The target was a VWFA domain-containing protein.

Target sequence: MDLLVVVDGVTDYGAWRKVFDEDEGERAKFADSMEAGPLDNDKVAIVAYGVDMEAMGAFMGTPEFAERTSSIQTGVNLYNLEALSQ

Starting nanobody binder, numbered sequentially along the chain: QVQLVESGGGMVQPGGSLRLSCAASGFTSNDLAMSWVRRAPGKGPEWVSDILIRSGKIYYADSVKGRFTISRDNAKNTLYLQMNSLKPEDTALYYCVKYFIVDGRFGQSWGQGTQVTVSS

The predicted pose of the binder on its target:
Amino acid sequence: MDLLVVVDGVTDYGAWRKVFDEDEGERAKFADSMEAGPLDNDKVAIVAYGVDMEAMGAFMGTPEFAERTSSIQTGVNLYNLEALSQ
Amino acid sequence: QVQLVESGGGMVQPGGSLRLSCAASGFTSNDLAMSWVRRAPGKGPEWVSDILIRSGKIYYADSVKGRFTISRDNAKNTLYLQMNSLKPEDTALYYCVKYFIVDGRFGQSWGQGTQVTVSS
């Protein structure tokens, strides 16, 4: 599944990006690729391709993930990506 | 609404076995995974094991591999954790957790926990 992920509450993008980059090995287990960039209003956009939704949910649900991320973000919103061409 | 009720905890001697159960009620169309998480006295929560809902893939923390087995009975909507070769360091409150998506948001539900005590 291909996703747009919008991360809320990112008041320090540098700190957020460090955690994101440190998790690259774990993300590779459930996604083919992810690219991230800052948005206005303390948000980050992640474009993710080839995502195993169940594996991603299990990873993001761990208390260890919460411990690493609770001070750098407040939530995530998930949207399906679908090409406009038919 | 998702509700989770754990049972099967108790006191056992080192080397003993217990089977934990988690009765789940409620279901979302976007259920992702279920897990066991434990909280030892004076410590933060620790992930133990996952089972992915659709794929059935199973993962274990290194500290429990070869001793614990996660399983799920879809007909009874029940998650299990078979714990063998128990050690004093396995003493903890064990929680059942379900992960899901609702309205484009990641969500999780926790049970109340069941106590496992391993001591001589």

All structures and binding outcomes here were computed from models of the complex, not measured.

The first mutant changed L to V at position 32, in the binder's CDR1 loop, and predicted affinity decreased. Leucine had rested against the target's M53 and E54, whereas the valine mutant could not be placed reliably. The shorter side chain may not have reached that helix as well.

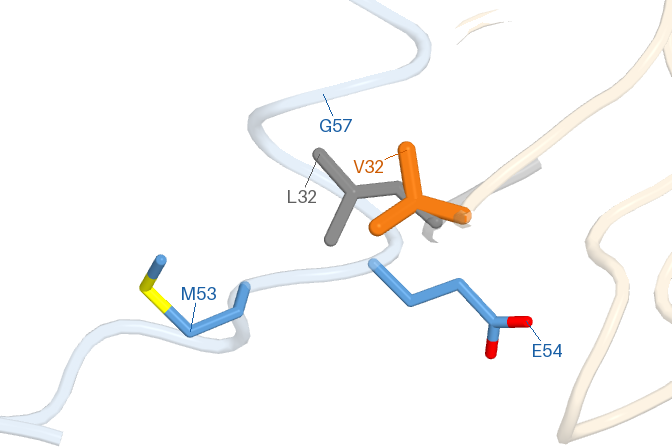
L to V at position 32 near target M53, E54 and G57, with the old side chain gray, the new one orange and target residues blue. Only one of the repeated predictions is pictured each time, with dashes for its possible hydrogen bonds; the text counts only contacts that most of the models share.

Next door, A to R at position 33 had a strongly negative predicted effect. Alanine had only grazed the target's E54 and A58, and no dependable complex emerged with arginine. There was probably too little room for a long, charged side chain.

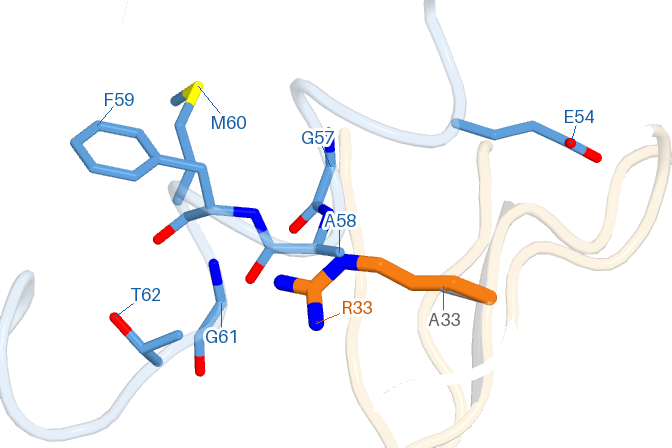
A to R at position 33, overlaid on the earlier pose, near target E54 and G57 through T62.

In CDR3, I to F at position 101 gave much lower predicted affinity. Isoleucine had made a hydrophobic contact with the target's L78. Phenylalanine is also hydrophobic, but the mutant's placement was uncertain, suggesting that a broad, rigid ring fitted the spot poorly.

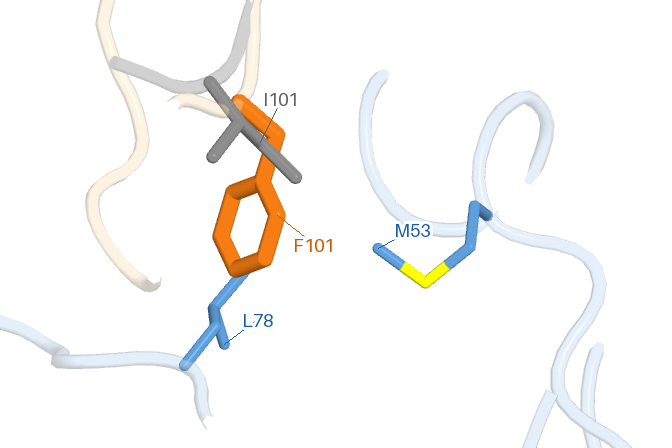
I to F at position 101, overlaid on the earlier pose, near target M53 and L78.

Changing I to L at position 53, in CDR2, was expected to hurt. Isoleucine had scarcely met the target's E54, yet leucine left the binding arrangement unclear. The two differ only in branching, and the contacts did not explain the result.

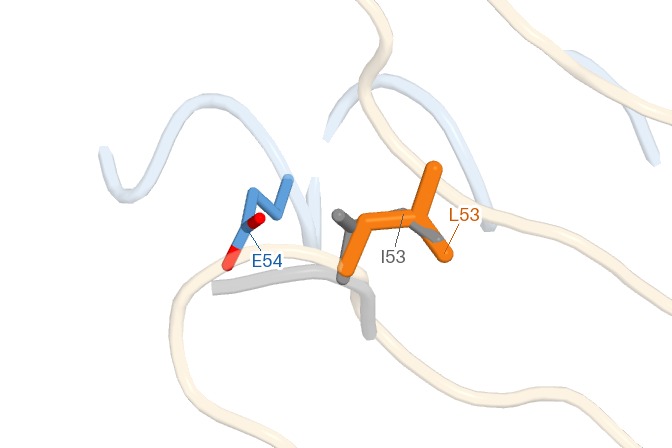
I to L at position 53 beside target E54.

With Y to S at position 99, in CDR3, predicted affinity increased. Tyrosine had lain against the target's A58 and G61 and hydrogen-bonded to the G61 backbone. Serine only brushed target G57 and G61, but the binder's Q108 now contacted G61 and bonded to its backbone. Removing the ring may have let Q108 move in. This mutant became the best design so far.

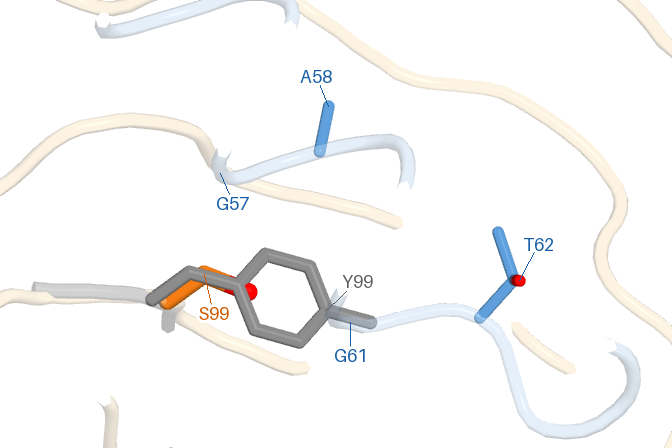
Y to S at position 99 near target G57, A58, G61 and T62.

On that background, L to M at position 52, in CDR2, sharply decreased predicted affinity. Leucine had nestled against the target's E54 and A55, and the methionine mutant found no convincing placement. A flexible, unbranched chain perhaps could not reproduce leucine's fit against the helix.

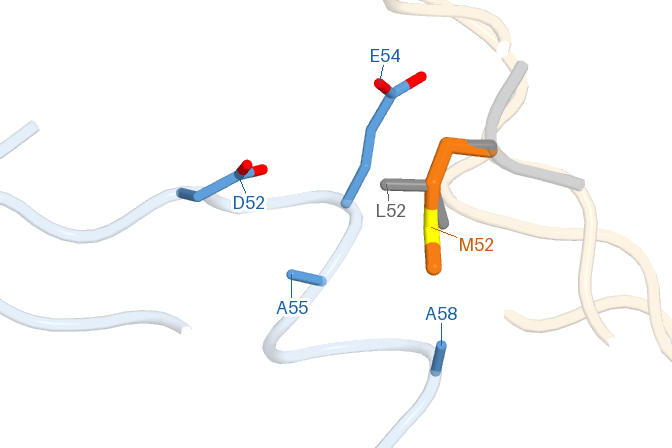
L to M at position 52 near target D52, E54, A55 and A58.

The CDR3 substitution F to V at position 106 was expected to hurt badly. Phenylalanine had covered the target's G57, M60 and G61, where the glycines leave the helix backbone open to a flat ring. Valine was probably too small to span this patch, although its modeled complex was too uncertain to show that.

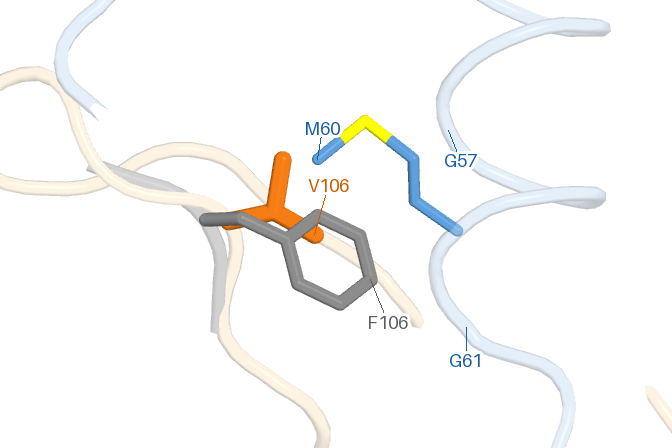
F to V at position 106, overlaid on the earlier pose, near target G57, M60 and G61.

Changing S to N at position 99 had a positive predicted effect. Like serine, asparagine only skimmed the target's G57 and G61, and it also brushed A58. Meanwhile, the binder's F106 traded its contact with target G61 for the hydrophobic M56 and L78. The benefit may therefore have been indirect, through the seating of CDR3. N99 was carried forward in the best design so far.

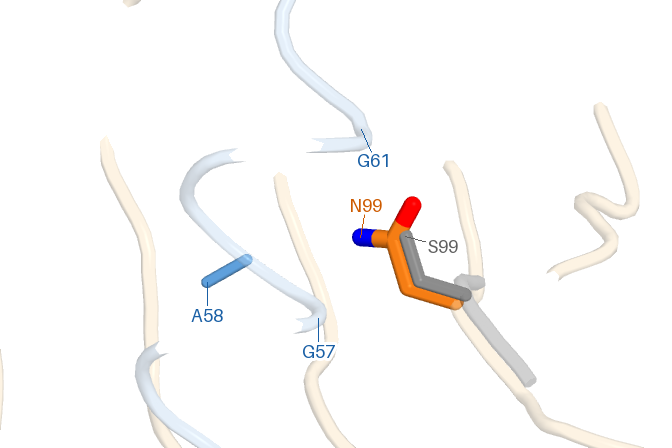
S to N at position 99 near target G57, A58 and G61.

Reversing a CDR2 charge with R to E at position 54 left predicted affinity about the same. The salt bridge to the target's E54 disappeared, but the backbone hydrogen bond and packing with that residue remained, and the binder's I53 added a backbone bond to it. The backbone seemed to matter more here than the charge. R54 stayed in the design.

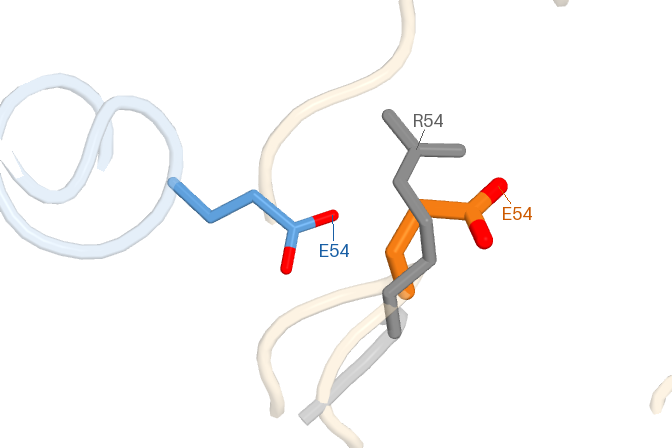
R to E at binder position 54 beside the target's E54.

Predicted affinity was far lower after I to R at position 53. Isoleucine had made only glancing contact with the target's E54. Arginine could in principle have paired with that acid, but no trustworthy complex appeared, and the cause remained unclear.

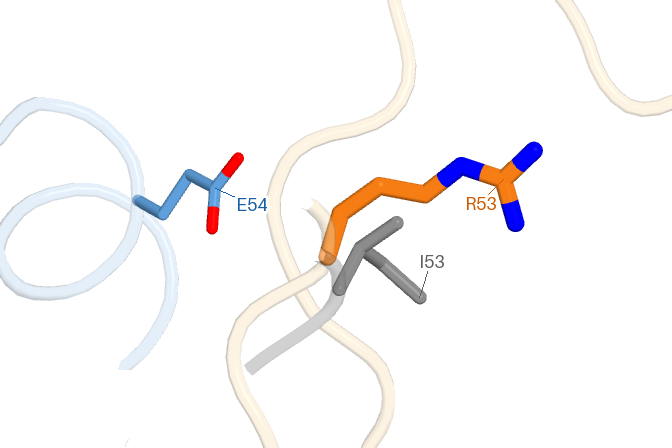
I to R at position 53 beside target E54.

Back in CDR1, A to Q at position 33 had a large negative predicted effect. In the best design so far, alanine sat against the target's A58, while the glutamine mutant had no clear docking position. Together with the arginine result, this suggested a space that suited only a small side chain.

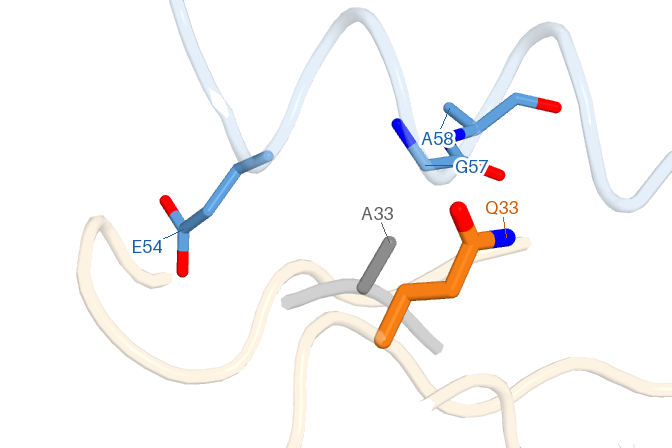
A to Q at position 33 near target E54, G57 and A58.

The substitution I to Y at position 53 was predicted to be roughly neutral, and it was not kept. Tyrosine, like isoleucine, hardly reached the target's E54. The binder's R54 lost its salt bridge to that residue, and its Q108 stopped packing against target G61, at no evident cost. Since tyrosine was tolerated and leucine was not, size alone could not explain this position.

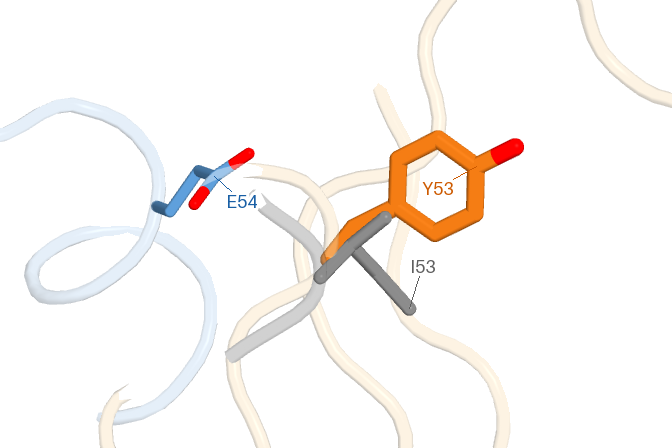
I to Y at position 53 beside target E54.

With F to W at position 106, predicted affinity decreased steeply. Phenylalanine had touched both the target's helix, at M56, G57 and M60, and its strand, at V76 and L78. Tryptophan met only the helix, at M60 and G61. Elsewhere in the binder, I53 gained a backbone bond to target E54, while the R54 salt bridge and Q108 packing were lost. The larger ring apparently could not settle between helix and strand.

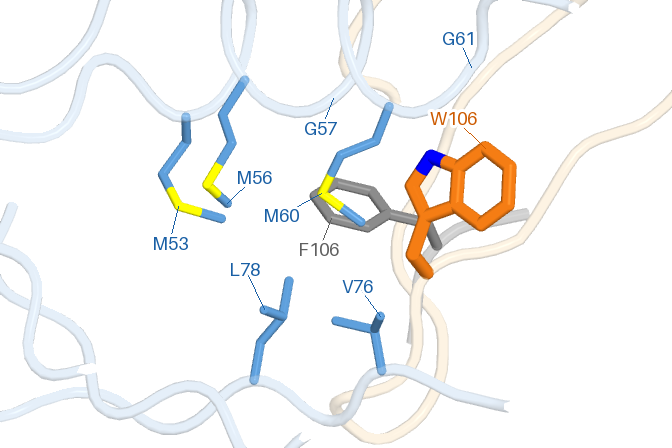
F to W at position 106 near target M56, G57, M60, G61, V76 and L78.

Changing L to W at position 52 was expected to hurt considerably. Leucine's contacts with the target's E54 and A55 gave way to a poorly defined complex. As with methionine, being hydrophobic was not enough, which pointed to a need for leucine's shape.

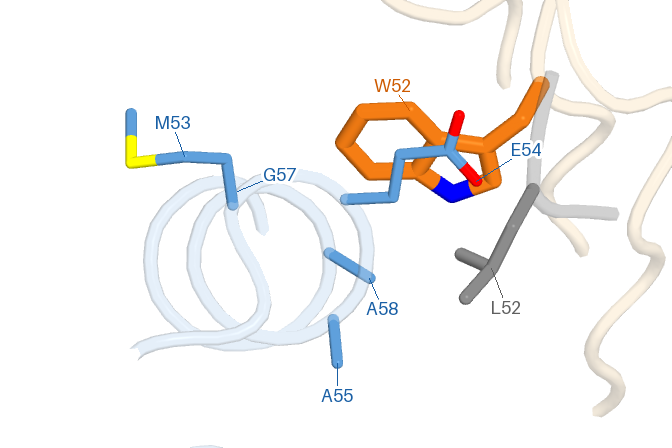
L to W at position 52 near target M53, E54, A55, G57 and A58.

In CDR3, Q to D at position 108 gave much lower predicted affinity. Glutamine had touched the target's G61 and hydrogen-bonded to its backbone, but the aspartate mutant could not be positioned with any certainty. Aspartate is shorter and its charged side chain cannot donate a hydrogen bond, either of which might have broken that link.

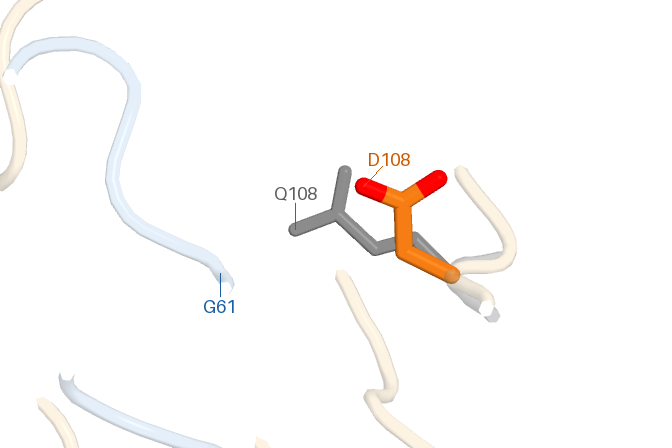
Q to D at position 108 beside target G61.

The predicted effect of G to L at position 104, also in CDR3, was strongly negative. Leucine preserved glycine's backbone hydrogen bond to the backbone of target L78. The binder's R54 lost its salt bridge, but that loss had been tolerated before, so the contacts offered little explanation. A bulky side chain may have strained the loop.

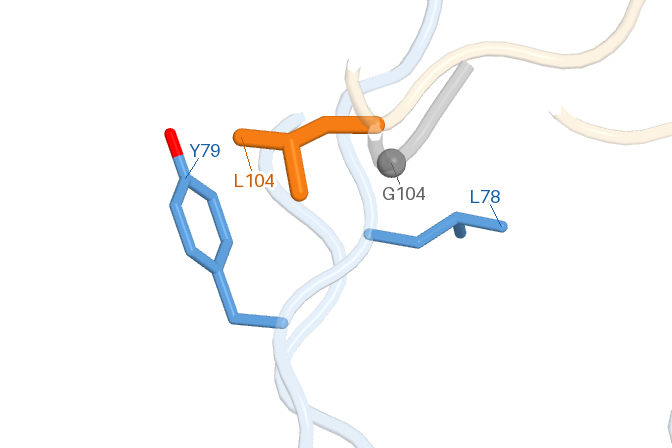
G to L at position 104 near target L78 and Y79.

Predicted affinity decreased greatly with Q to N at position 108. Asparagine retained an amide like the one glutamine had offered to target G61, yet it yielded no reliable binding arrangement. Because both shorter residues fared poorly, charged or not, reach seemed the likely requirement.

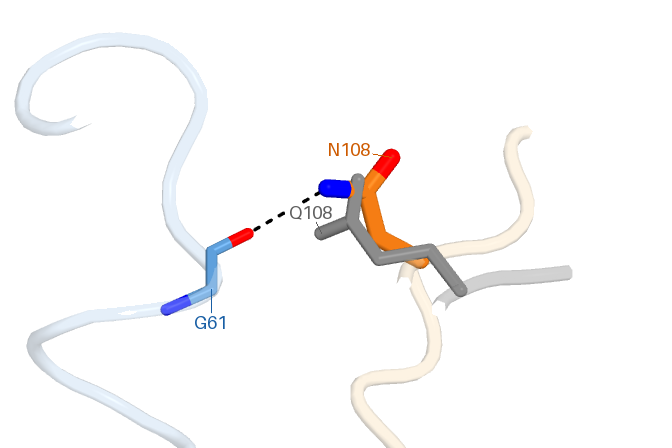
Q to N at position 108 beside target G61.

The substitution G to S at position 104 was expected to help. Serine kept the backbone bond to the target's L78 and added packing against Y79. The neighboring binder residue, R105, gained a salt bridge to target D8 and a hydrogen bond to the T74 backbone, while the binder's F106 shifted from target M56 and L78 back to G61. Unlike leucine, a small polar side chain may have helped the loop lie along the strand. S104 joined the best design so far.

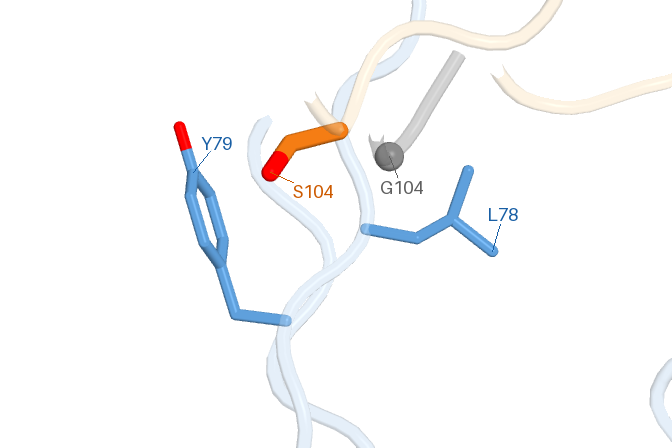
G to S at position 104 near target L78 and Y79.

After L to N at position 52, predicted affinity was far lower. Asparagine still touched the target's E54 but lost A55, and a new backbone bond from the binder's I53 to target E54 did not compensate. Alongside methionine and tryptophan, this similarly sized polar residue suggested that both shape and hydrophobicity mattered.

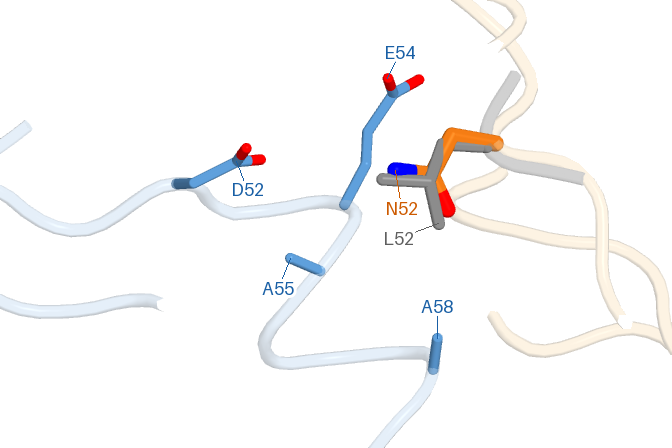
L to N at position 52 near target D52, E54, A55 and A58.

The best design overall combined Y to N at position 99 with G to S at position 104, and its predicted affinity was much higher than that of the starting nanobody.

Final sequence: QVQLVESGGGMVQPGGSLRLSCAASGFTSNDLAMSWVRRAPGKGPEWVSDILIRSGKIYYADSVKGRFTISRDNAKNTLYLQMNSLKPEDTALYYCVKNFIVDSRFGQSWGQGTQVTVSS

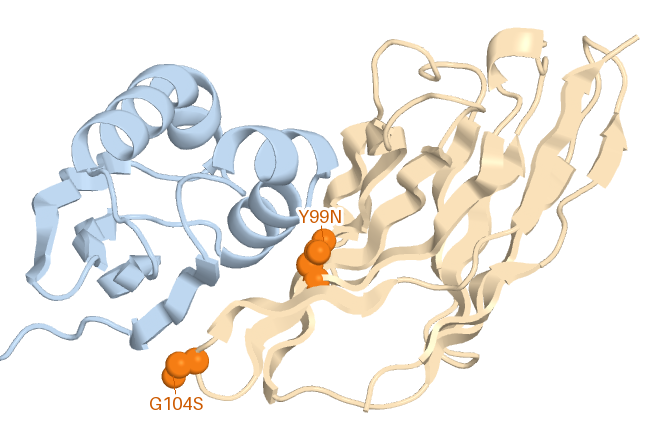
The final complex, with the target pale blue, the binder pale orange and the changed side chains, N99 and S104, as orange spheres.

The predictions favored a binder whose CDR3 engaged both the target's helix around G57 to G61 and its strand from T74 to Y79. Along the strand, this meant a small serine at binder position 104, backbone pairing with target L78 and V76, and an arginine at 105 reaching target D8. Isoleucine at 101 supplied hydrophobic contact with target M53 and L78. Against the helix, the models preferred phenylalanine at 106, a modest polar residue at 99, ideally asparagine, and a glutamine at 108 long enough to reach the backbone of target G61.

In the other loops, the predictions favored leucine at binder positions 32 and 52 and a small alanine at 33, with the CDR2 backbone hydrogen-bonding to target E54. The binder's K57 paired with target D52, and its framework residues V37, P45 and W47 gathered around target P63, although these positions were never varied.

The changes to avoid, according to the models, were bulky side chains at binder positions 33, 99, 101 and 104, shorter ones at 32 and 108, leucine or arginine at 53, and departures from the shapes of L52 and F106. The predicted gains came instead from small polar residues in CDR3 that appeared to help their neighbors meet the target.